The target is the phosphorelay protein LuxU from Vibrio, and the binder is an antibody Fv, numbered sequentially along each chain.

Target sequence: MREWINQSQIDVLAKEIGAENIPLLLNIFVDELNAYQRRLRSEPHANQREYLQEISHALKSSAASFGAERLRGKAIELDRLAHTDLTFDLAYEVEQMLELLGQTHQRYLQLVD

Starting binder, heavy chain then light chain: VH: DVQLQESGPGLVKPSQSLSLTCTVTGYSITNALYSNWIRQFPGNKLEWMGYISSSGDIRYNPSLKSRISITRDTSKNQFFLQLNSVTTEDTATYYCAIGTDGDDYWGQGTLVTVSA VL: DIVLTQSPTIMSVSPGEKVTLTCSASSSVSGPVMYWYQQKPGSSPKVWIYSTSNLASGVPARFSGSGSGTSYSLTISSMEAEDAASYFCLQHYESLRTFGGGTKLELK

A model of the two together, with the target as the first chain:
């Protein structure tokens, strides 16, 4: 079971860009997660698969950088959606991503408060 | 290379349970989005039965929901079908299938006959 | 539930002829949700066309797919002997998967 927050990855990021910049970047990440949730909920059904793929591709990097390991794991899985799949369940996958985005957002918001 | 193999009894009596195993080699079922059971009736009609997802969540065809159970054993890279209270109408070729990067992989299928 | 109807059940076509296989949905499906499978005797089905119009890997360029709403088709521009098979449409939209009844395509 992957963890929600990998603190050692946040420490790696702090080493790369300076610890004084971490609060700013964490707030940008928190805002990103909130924006993804809002748009994914409001996106017309015909566009949801494409948007889900878009945010999954973006989250591969950002979730990795911030140590959001559960969100990262799902993002990697969904980023492979360019391949054919007999049983892709868009409604299920949107629900799962919304849950992961919400839970990750809530936890990272606590880090910045 | 990815391979799937269905196994289980080929003959089941009415009112009993049908149990099948899908053994997957060359790919971890925890990396497949969905691990599926599909059956094909005499006359070639196909029916999706259900799946277990990469995270272990399950979805069933509503027509089977009261009778079907799909489970897995990730340590053996296997997933399983149980269909309870079978009738002769459940006679079919049963396939397991997974989606991977770039393709769908299906087993060869196994015929299960429900007969007294 | 969405019912997919394929007619006729059997179609016989001469080499070189254009083939159009149809799949009718009982209600409109939105987005690129229609798939086509090819199945030869003794083999499992194989995805042939995905998301309405995209050819799966290794599918010859003579195949194409199209459609929207309730009406979808698979077309072969020029029938070859190797194209004789059963073809099934599938929708996988929302939480339910539905196959059509299939059309067996035979070489005359």
């Amino acid at each position: 079971m992957r963890e929600w927050i990998n603190q050692s990855q946040i420490d790696v990021l702090a080493k790369e860009i300076g610890a004084e910049n971490i609060p700013l970047l964490l707030n940008i990440f928190v805002d990103e997660l909130n924006a993804y949730q809002r748009r994914l909920r409001s996106e017309p059904h015909a566009n949801q698969r494409e948007y889900l793929q878009e945010i999954s591709h973006a989250l591969k990097s950002s979730a990795a950088s911030f140590g959001a390991e559960r969100l990262r794991g799902k993002a990697i899985e969904l980023d492979r959606l360019a391949h054919t799949d007999l049983t892709f369940d868009l409604a299920y996958e949107v629900e799962q991503m919304l849950e992961l985005l919400g839970q990750t957002h809530q936890r990272y918001l606590q880090l910045v408060d | 290379d990815v391979q799937l193999q269905e196994s289980g009894p080929g003959l089941v009596k009415p009112s009993q349970s049908l149990s099948l195993t899908c053994t997957v080699t060359g790919y971890s079922i925890t990396n497949a989005l969905y691990s599926n059971w599909i059956r094909q009736f005499p006359g070639n009609k196909l029916e999706w039965m259900g799946y277990i997802s990469s995270s272990g969540d399950i979805r069933y065809n509503p027509s089977l929901k009261s009778r079907i159970s799909i489970t897995r054993d990730t340590s053996k890279n296997q997933f399983f079908l149980q269909l309870n209270s079978v009738t002769t109408e459940d006679t079919a070729t049963y396939y397991c299938a997974i989606g991977t990067d770039g393709d769908d992989y299906w087993g060869q299928g196994t015929l299960v006959t429900v007969s007294a | 539930d969405i019912v997919l109807t394929q007619s006729p059940t059997i179609m016989s076509v001469s080499p070189g002829e254009k083939v159009t296989l149809t799949c009718s949905a009982s209600s409109s499906v939105s987005g690129p949700v229609m798939y086509w499978y090819q199945q030869k005797p003794g083999s499992s089905p194989k995805v042939w066309i995905y998301s309405t119009s995209n050819l799966a890997s290794g599918v010859p360029a003579r195949f194409s797919g199209s459609g929207s709403g309730t009406s979808y088709s698979l077309t072969i521009s020029s029938m070859e002997a190797e194209d004789a098979a059963s073809y099934f449409c599938l929708q996988h939209y929302e939480s339910l998967r539905t196959f059509g009844g299939g059309t067996k395509l035979e070489l005359k």

All structures and binding effects described here are computed, the effects being read from how a prediction model judges each interface, and nothing has been measured.

In the mutant carrying light-chain S to R at position 30 (CDR-L1) and S to T at position 95 (CDR-L3), the interaction with the target is predicted to be weakened. In the starting design, S30 lies at the edge of the target's H45, and S95 makes slight contact with the target's D89 and A91. R30 now rests against H45, T95 keeps only the touch on D89, and the unchanged light-chain H92 gains packing on T87. These contacts, if anything more numerous, do not explain the loss. The starting design remains the best design so far.

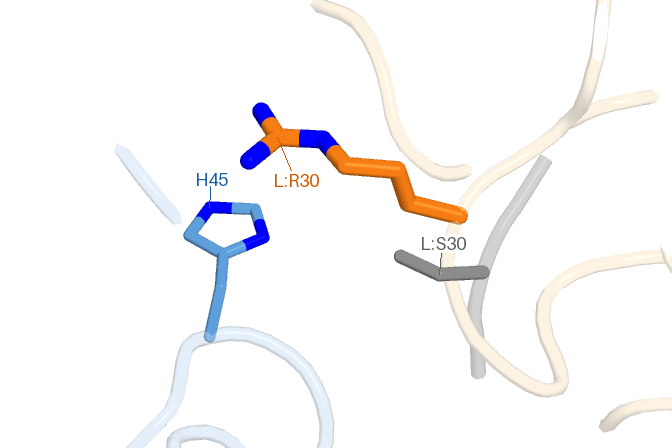
Close-up of light-chain S30R near the target's H45, with the old side chain in gray, the new one in orange and the target in blue. In every panel, a dashed line is a polar contact in that particular model; the text counts only contacts that most of the models share.

The next mutant carries heavy-chain D to E at position 101, in CDR-H3, and is predicted to match the best design so far in binding the target. D101 forms a salt bridge with the target's R80 and packs against it, and E101 does both as well. The likely reason for the tie is that glutamate keeps the negative charge and adds only a little length. The mutation is not carried forward.

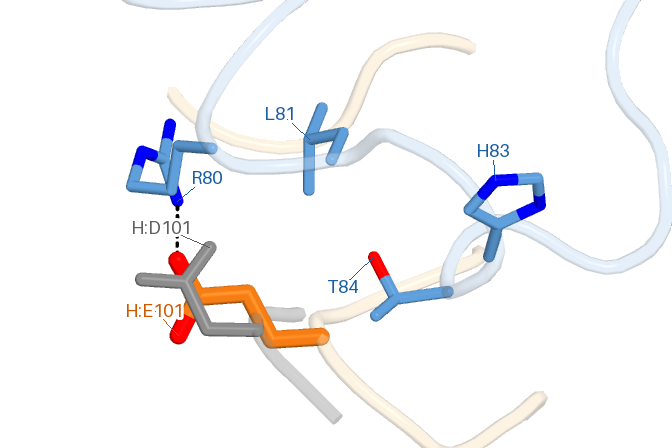
Close-up of heavy-chain D101E with the target's R80, L81, H83 and T84.

If heavy-chain R to F at position 59 (CDR-H2) and light-chain S to K at position 95 (CDR-L3) are introduced together, binding to the target is predicted to weaken greatly. R59 packs on the target's Y92 and forms a salt bridge with E95, while S95 only grazes D89 and A91. The model does not settle on a reliable placement for the mutant, so its new contacts are unknown. Phenylalanine has no charge to pair with E95, which probably contributes, but the share of each mutation cannot be separated. Both are dropped.

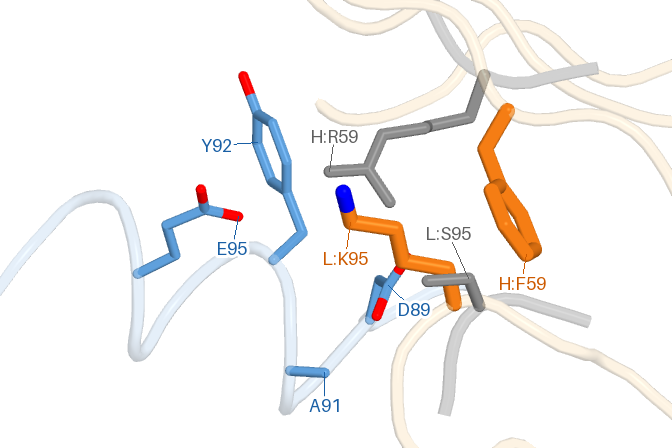
Close-up of light-chain S95K and heavy-chain R59F, with the target's D89, A91, Y92 and E95.

With light-chain R to Q at position 97, in CDR-L3, as the only mutation, binding to the target is predicted to get better. The R97 side chain hydrogen-bonds to the backbone of the target's T87 and packs on D89. Q97 gives up both interactions and keeps only a light touch on T87. The gain therefore comes despite fewer direct contacts, and the contacts do not explain it. Q97 is carried forward, and this mutant becomes the best design so far.

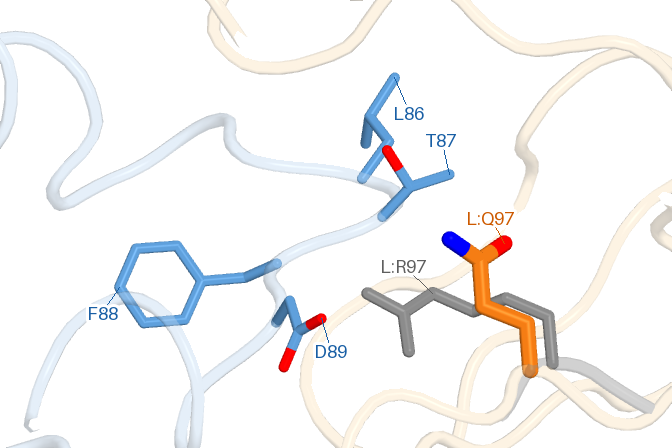
Close-up of light-chain R97Q with the target's L86, T87, F88 and D89.

Consider heavy-chain Y to H at position 51 (CDR-H2) with D to L at position 103 (CDR-H3). Relative to the best design so far, the predicted affinity of this mutant for the target is much lowered. Y51 hydrogen-bonds to the target's D89 and packs on it, whereas D103 makes only slight contact with T84 and L86. The modelled pose of the mutant is too uncertain to show what replaces them. Histidine has a smaller ring than tyrosine and may cover D89 less well, though L103 could also be at fault. Neither mutation is kept.

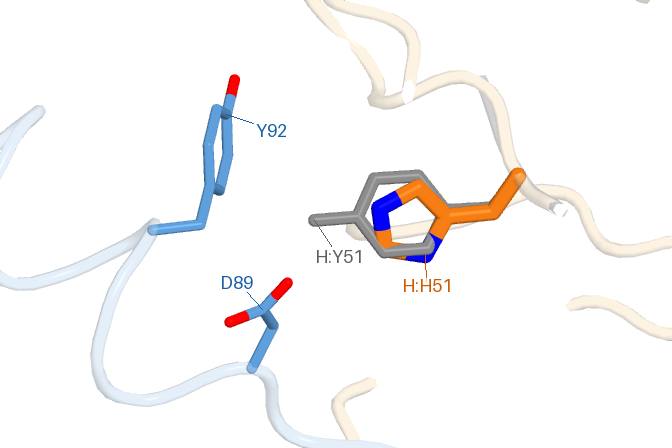
Close-up of heavy-chain Y51H near the target's D89 and Y92, with the mutant laid onto the earlier design's pose.

In the mutant with light-chain Y to I at position 35 (CDR-L1) and H to W at position 92 (CDR-L3), the interaction with the target is predicted to be weakened. Y35 packs on the target's L86, and I35 packs on T87 instead. H92 packs on T87 and F88 and its side chain hydrogen-bonds to the backbone of F88; W92 packs on T87, F88 and D89 without that bond. Light-chain S30 gains packing on A46, and S51 a hydrogen bond to D85. The lost hydrogen bond may outweigh these gains, but the two mutations are not separated. The best design so far is unchanged.

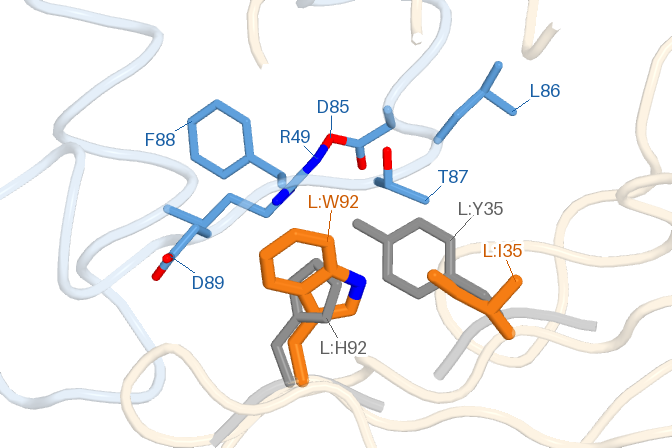
Close-up of light-chain H92W and Y35I, with the target's R49, D85, L86, T87, F88 and D89.

A triple mutant combines heavy-chain Y to F at position 34 (CDR-H1), heavy-chain S to L at position 53 (CDR-H2) and light-chain H to L at position 92 (CDR-L3). It is predicted to fall far short of the best design so far in binding the target. Y34 packs on the target's T87, F88, D89 and Y92, and hydrogen-bonds to E93 and to the backbone of D89. S53 hydrogen-bonds to Y92 and packs on it, and H92 holds F88 as before. No trustworthy pose emerges for the mutant. None of the three new side chains can hydrogen-bond, which plausibly matters, but no single mutation can be blamed. All three are set aside.

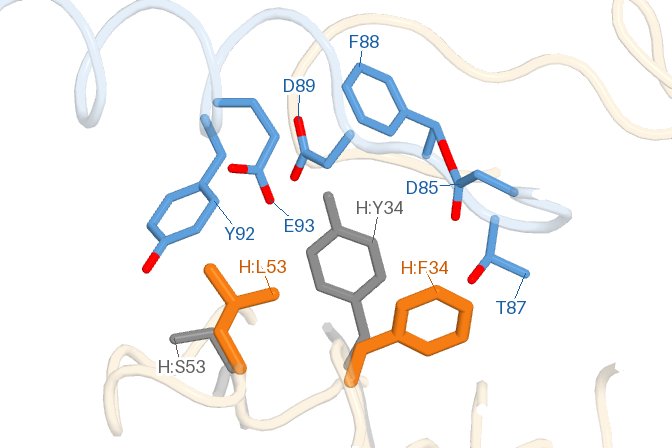
Close-up of heavy-chain Y34F and S53L, laid onto the earlier design's pose, with the target's D85, T87, F88, D89, Y92 and E93.

If heavy-chain S to L at position 55 (CDR-H2) and light-chain Q to L at position 97 (CDR-L3) are introduced, binding to the target is predicted to weaken greatly. S55 hydrogen-bonds to the target's Y92, while Q97 makes only light contact with T87. The model is unsure how the mutant sits, so its contacts cannot be read. Leucine is bulkier than serine and its side chain cannot hydrogen-bond, a likely handicap beside Y92, though L97 may share the cost. The best design so far keeps S55 and Q97.

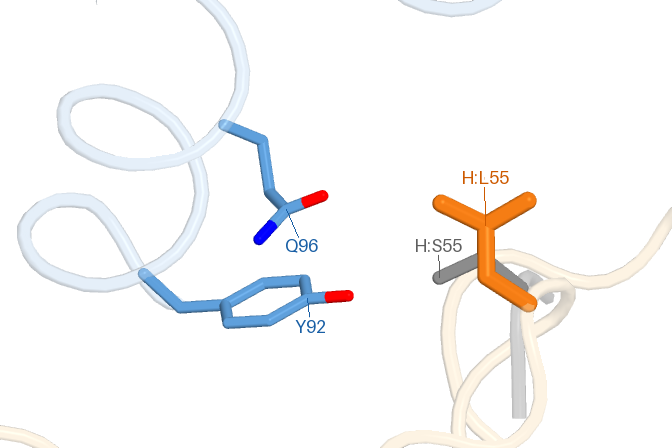
Close-up of heavy-chain S55L near the target's Y92 and Q96, with the mutant laid onto the earlier design's pose.

With heavy-chain D to V at position 57 (CDR-H2), light-chain P to V at position 32 (CDR-L1) and light-chain H to Y at position 92 (CDR-L3), binding to the target is predicted to get much worse. D57 hydrogen-bonds to the target's Y92 and Q96 and packs on Y92. P32 has no steady contact with the target, and H92 packs on T87 and F88 and bonds to the backbone of F88. The mutant's placement is again unreliable. Valine's side chain cannot replace the hydrogen bonds of D57, a probable part of the loss, but the three mutations are not told apart. None is carried forward.

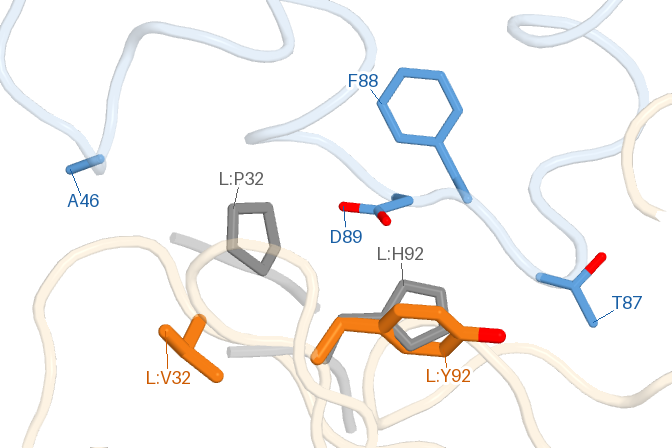
Close-up of light-chain H92Y and P32V, with the target's A46, T87, F88 and D89.

Consider heavy-chain N to Q at position 31 (CDR-H1), heavy-chain Y to N at position 51 (CDR-H2) and light-chain S to T at position 30 (CDR-L1). Relative to the best design so far, this mutant's predicted affinity for the target is much lowered. N31 brushes the target's E77 and S30 brushes H45, while Y51 both packs on D89 and hydrogen-bonds to it. No firm pose is available for the mutant. Y51 has the most to lose, since asparagine has no aromatic ring, but this remains an inference from a combined change. All three mutations are dropped.

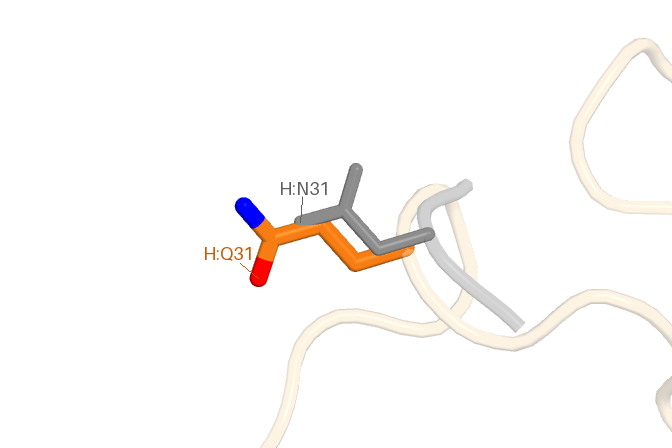
Close-up of heavy-chain N31Q, laid onto the earlier design's pose, where no target residue is close enough to be drawn.

In the mutant pairing heavy-chain N to Q at position 31 (CDR-H1) with light-chain H to I at position 92 (CDR-L3), the interaction with the target is predicted to be strengthened. Q31 exchanges a slight contact with the target's E77 for one with R80. I92 still packs on T87 but loses its packing on F88 and the hydrogen bond to the F88 backbone. Elsewhere, the backbone of heavy-chain D101 gains a hydrogen bond to T84, and light-chain Y93 packs on H45. These gains may offset the losses at position 92, though which mutation brings them is unclear. Both are carried forward in the new best design so far.

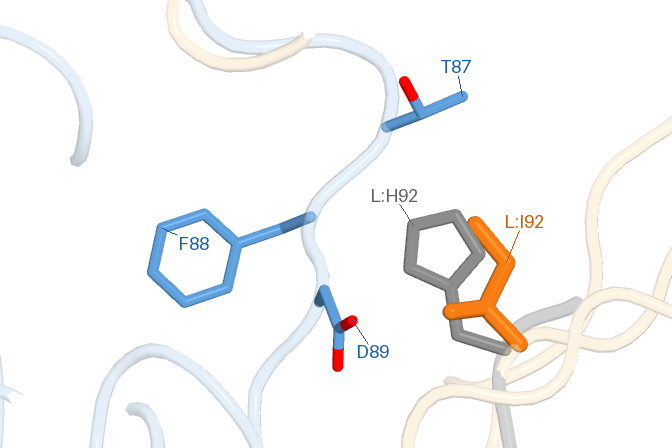
Close-up of light-chain H92I with the target's T87, F88 and D89.

The mutant with light-chain Y to N at position 35, in CDR-L1, carries this mutation alone and is predicted to perform far worse than the best design so far in binding the target. Y35 packs on the target's L86 and T87; N35 only skims T87. The modelled pose shifts as well. Heavy-chain S53, S54 and S55 gain hydrogen bonds to E77, but Y34 no longer packs on D89 or Y92, and Y51 loses its hydrogen bond to D89. Asparagine is small and polar, so it is probably a poor substitute for an aromatic ring against L86. Y35 stays.

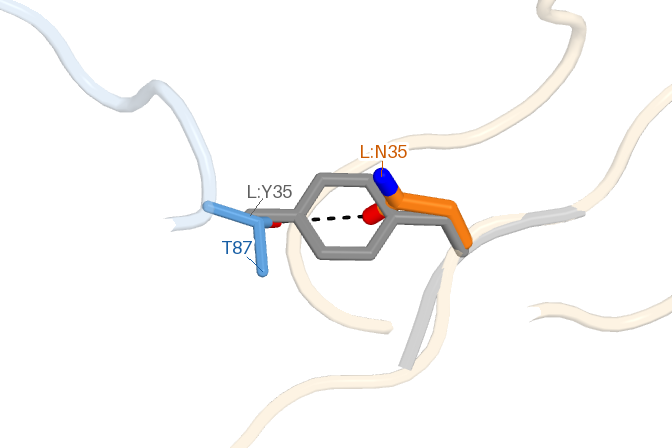
Close-up of light-chain Y35N near the target's T87, with the old binder laid onto the new pose.

If heavy-chain R to Y at position 59 (CDR-H2), heavy-chain D to V at position 104 (CDR-H3) and light-chain Y to Q at position 35 (CDR-L1) are introduced, binding to the target is predicted to weaken greatly. Y59 still packs on the target's Y92 but loses the salt bridge that R59 makes with E95. V104 packs on L86 and T87, where D104 has only slight contact. Q35 packs on L86 and its side chain hydrogen-bonds to the L86 backbone, but it no longer packs on T87. The missing charge opposite E95 is a plausible cause, though not an isolated one. The best design so far is unchanged.

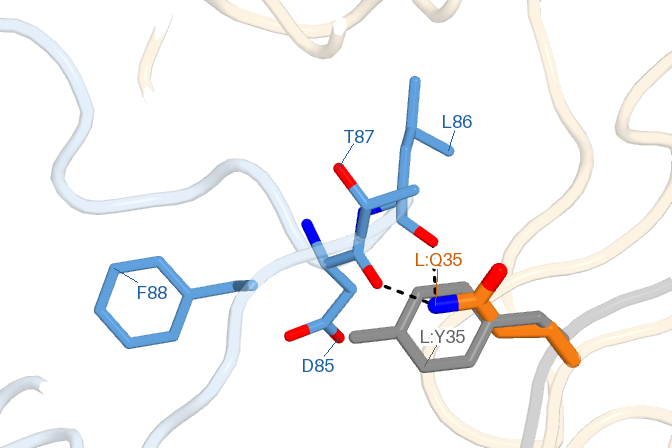
Close-up of light-chain Y35Q with the target's D85, L86, T87 and F88.

With heavy-chain D to N at position 57 (CDR-H2) and, in CDR-H3, D to E at position 101 and D to Y at position 104, binding to the target is predicted to get better. N57 keeps the hydrogen bonds to the target's Y92 and Q96 and the packing on Y92. E101 keeps the salt bridge with R80 and the backbone hydrogen bond to T84, but not the packing on R80. Y104 now packs on L86, which D104 only touches. An aromatic ring probably suits L86 better than a charged side chain does, yet the gain belongs to the three mutations together. All are carried forward, giving a new best design so far.

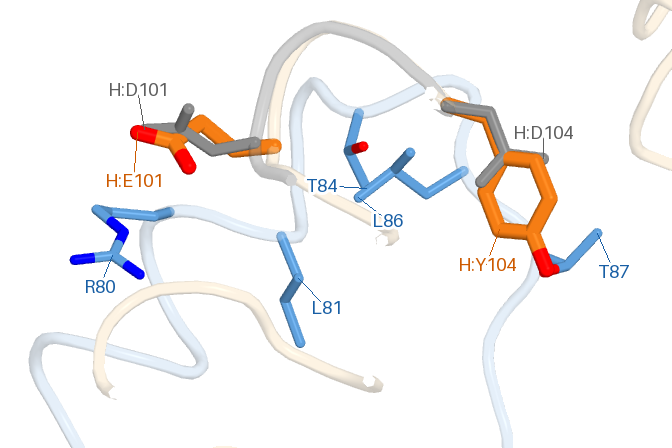
Close-up of heavy-chain D101E and D104Y, with the target's R80, L81, T84, L86 and T87.

Consider heavy-chain S to L at position 53 (CDR-H2) with T to Y at position 100 (CDR-H3). Relative to the best design so far, the predicted affinity of this mutant for the target is much lowered. S53 hydrogen-bonds to the target's Y92 and packs on it, and the backbone of T100 hydrogen-bonds to T84. The mutant's pose is too doubtful to reveal its contacts. Leucine's side chain cannot hydrogen-bond to Y92, which may explain part of the drop, but Y100 is not ruled out. Neither mutation is kept.

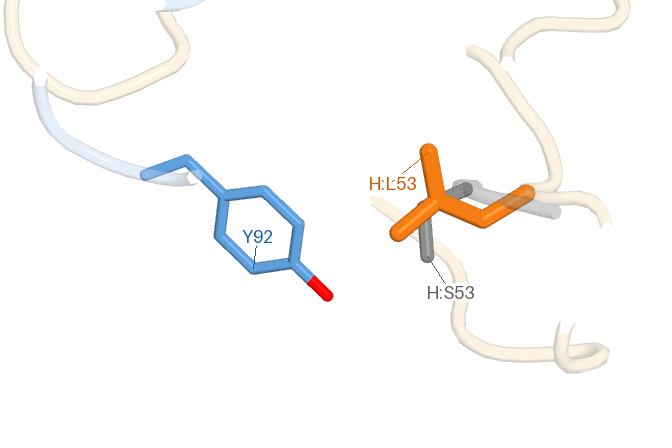
Close-up of heavy-chain S53L with the target's Y92.

In the mutant with heavy-chain Y to R at position 51 (CDR-H2) and T to V at position 100 (CDR-H3), the interaction with the target is predicted to be greatly weakened. Y51 packs on the target's D89 and hydrogen-bonds to it, and T100 holds T84 through its backbone. No dependable pose shows what R51 and V100 do. Arginine's positive charge might be expected to suit D89, so the loss suggests that charge does not make up for the missing aromatic ring, although V100 may contribute. Both mutations are rejected.

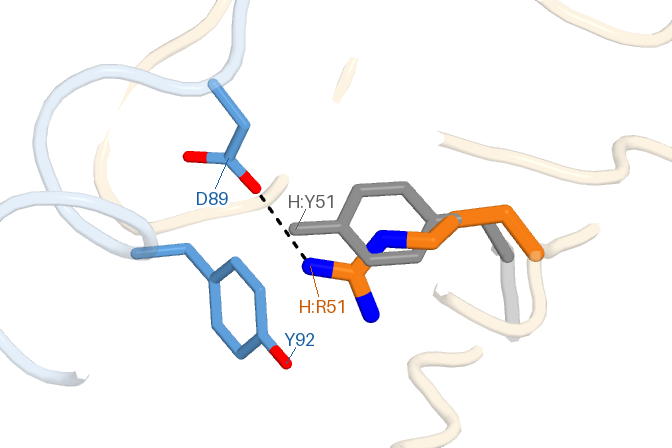
Close-up of heavy-chain Y51R with the target's D89 and Y92.

The best design overall is therefore the mutant that combines heavy-chain N31Q, D57N, D101E and D104Y with light-chain H92I and R97Q. It is predicted to bind far better than the starting design, with moderate confidence in its modelled interface.

Final binder, heavy chain then light chain: VH: DVQLQESGPGLVKPSQSLSLTCTVTGYSITQALYSNWIRQFPGNKLEWMGYISSSGNIRYNPSLKSRISITRDTSKNQFFLQLNSVTTEDTATYYCAIGTEGDYYWGQGTLVTVSA VL: DIVLTQSPTIMSVSPGEKVTLTCSASSSVSGPVMYWYQQKPGSSPKVWIYSTSNLASGVPARFSGSGSGTSYSLTISSMEAEDAASYFCLQIYESLQTFGGGTKLELK

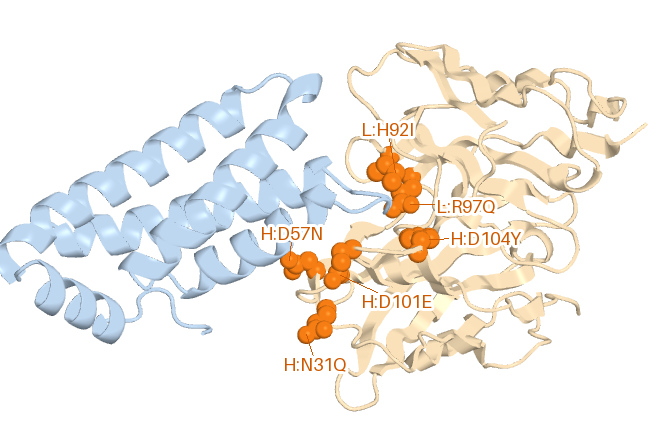
The whole final complex, with the target in pale blue, the binder in pale orange and the side chains that differ from the start as orange spheres.

For this face of LuxU, the predictions favor a heavy chain that supplies most of the polar contacts. At positions 34 and 51 they favor tyrosine, which combines a ring with hydrogen bonding around D89; every replacement tried there loses, though always alongside other mutations. Around Y92 they favor small or polar side chains, with serine at 53 and 55 and aspartate or asparagine at 57, and the greasy replacements tried there all fall in losing combinations. Position 59 appears to need arginine's positive charge for E95, and position 101 a negative charge for R80, where aspartate and glutamate are predicted to be equivalent when exchanged alone.

In the light chain, Y35 is the clearest requirement, because asparagine alone is predicted to cost a great deal. Glutamine at 97 is favored over arginine on its own evidence, even though the contacts do not show why. Isoleucine at 92 and tyrosine at heavy-chain 104 sit well near T87 and L86, but both arrive with other mutations, so their separate worth is open. What the predictions advise against is removing the rings at 34, 51 and light-chain 35, placing greasy side chains beside Y92, and giving up the charge that faces E95.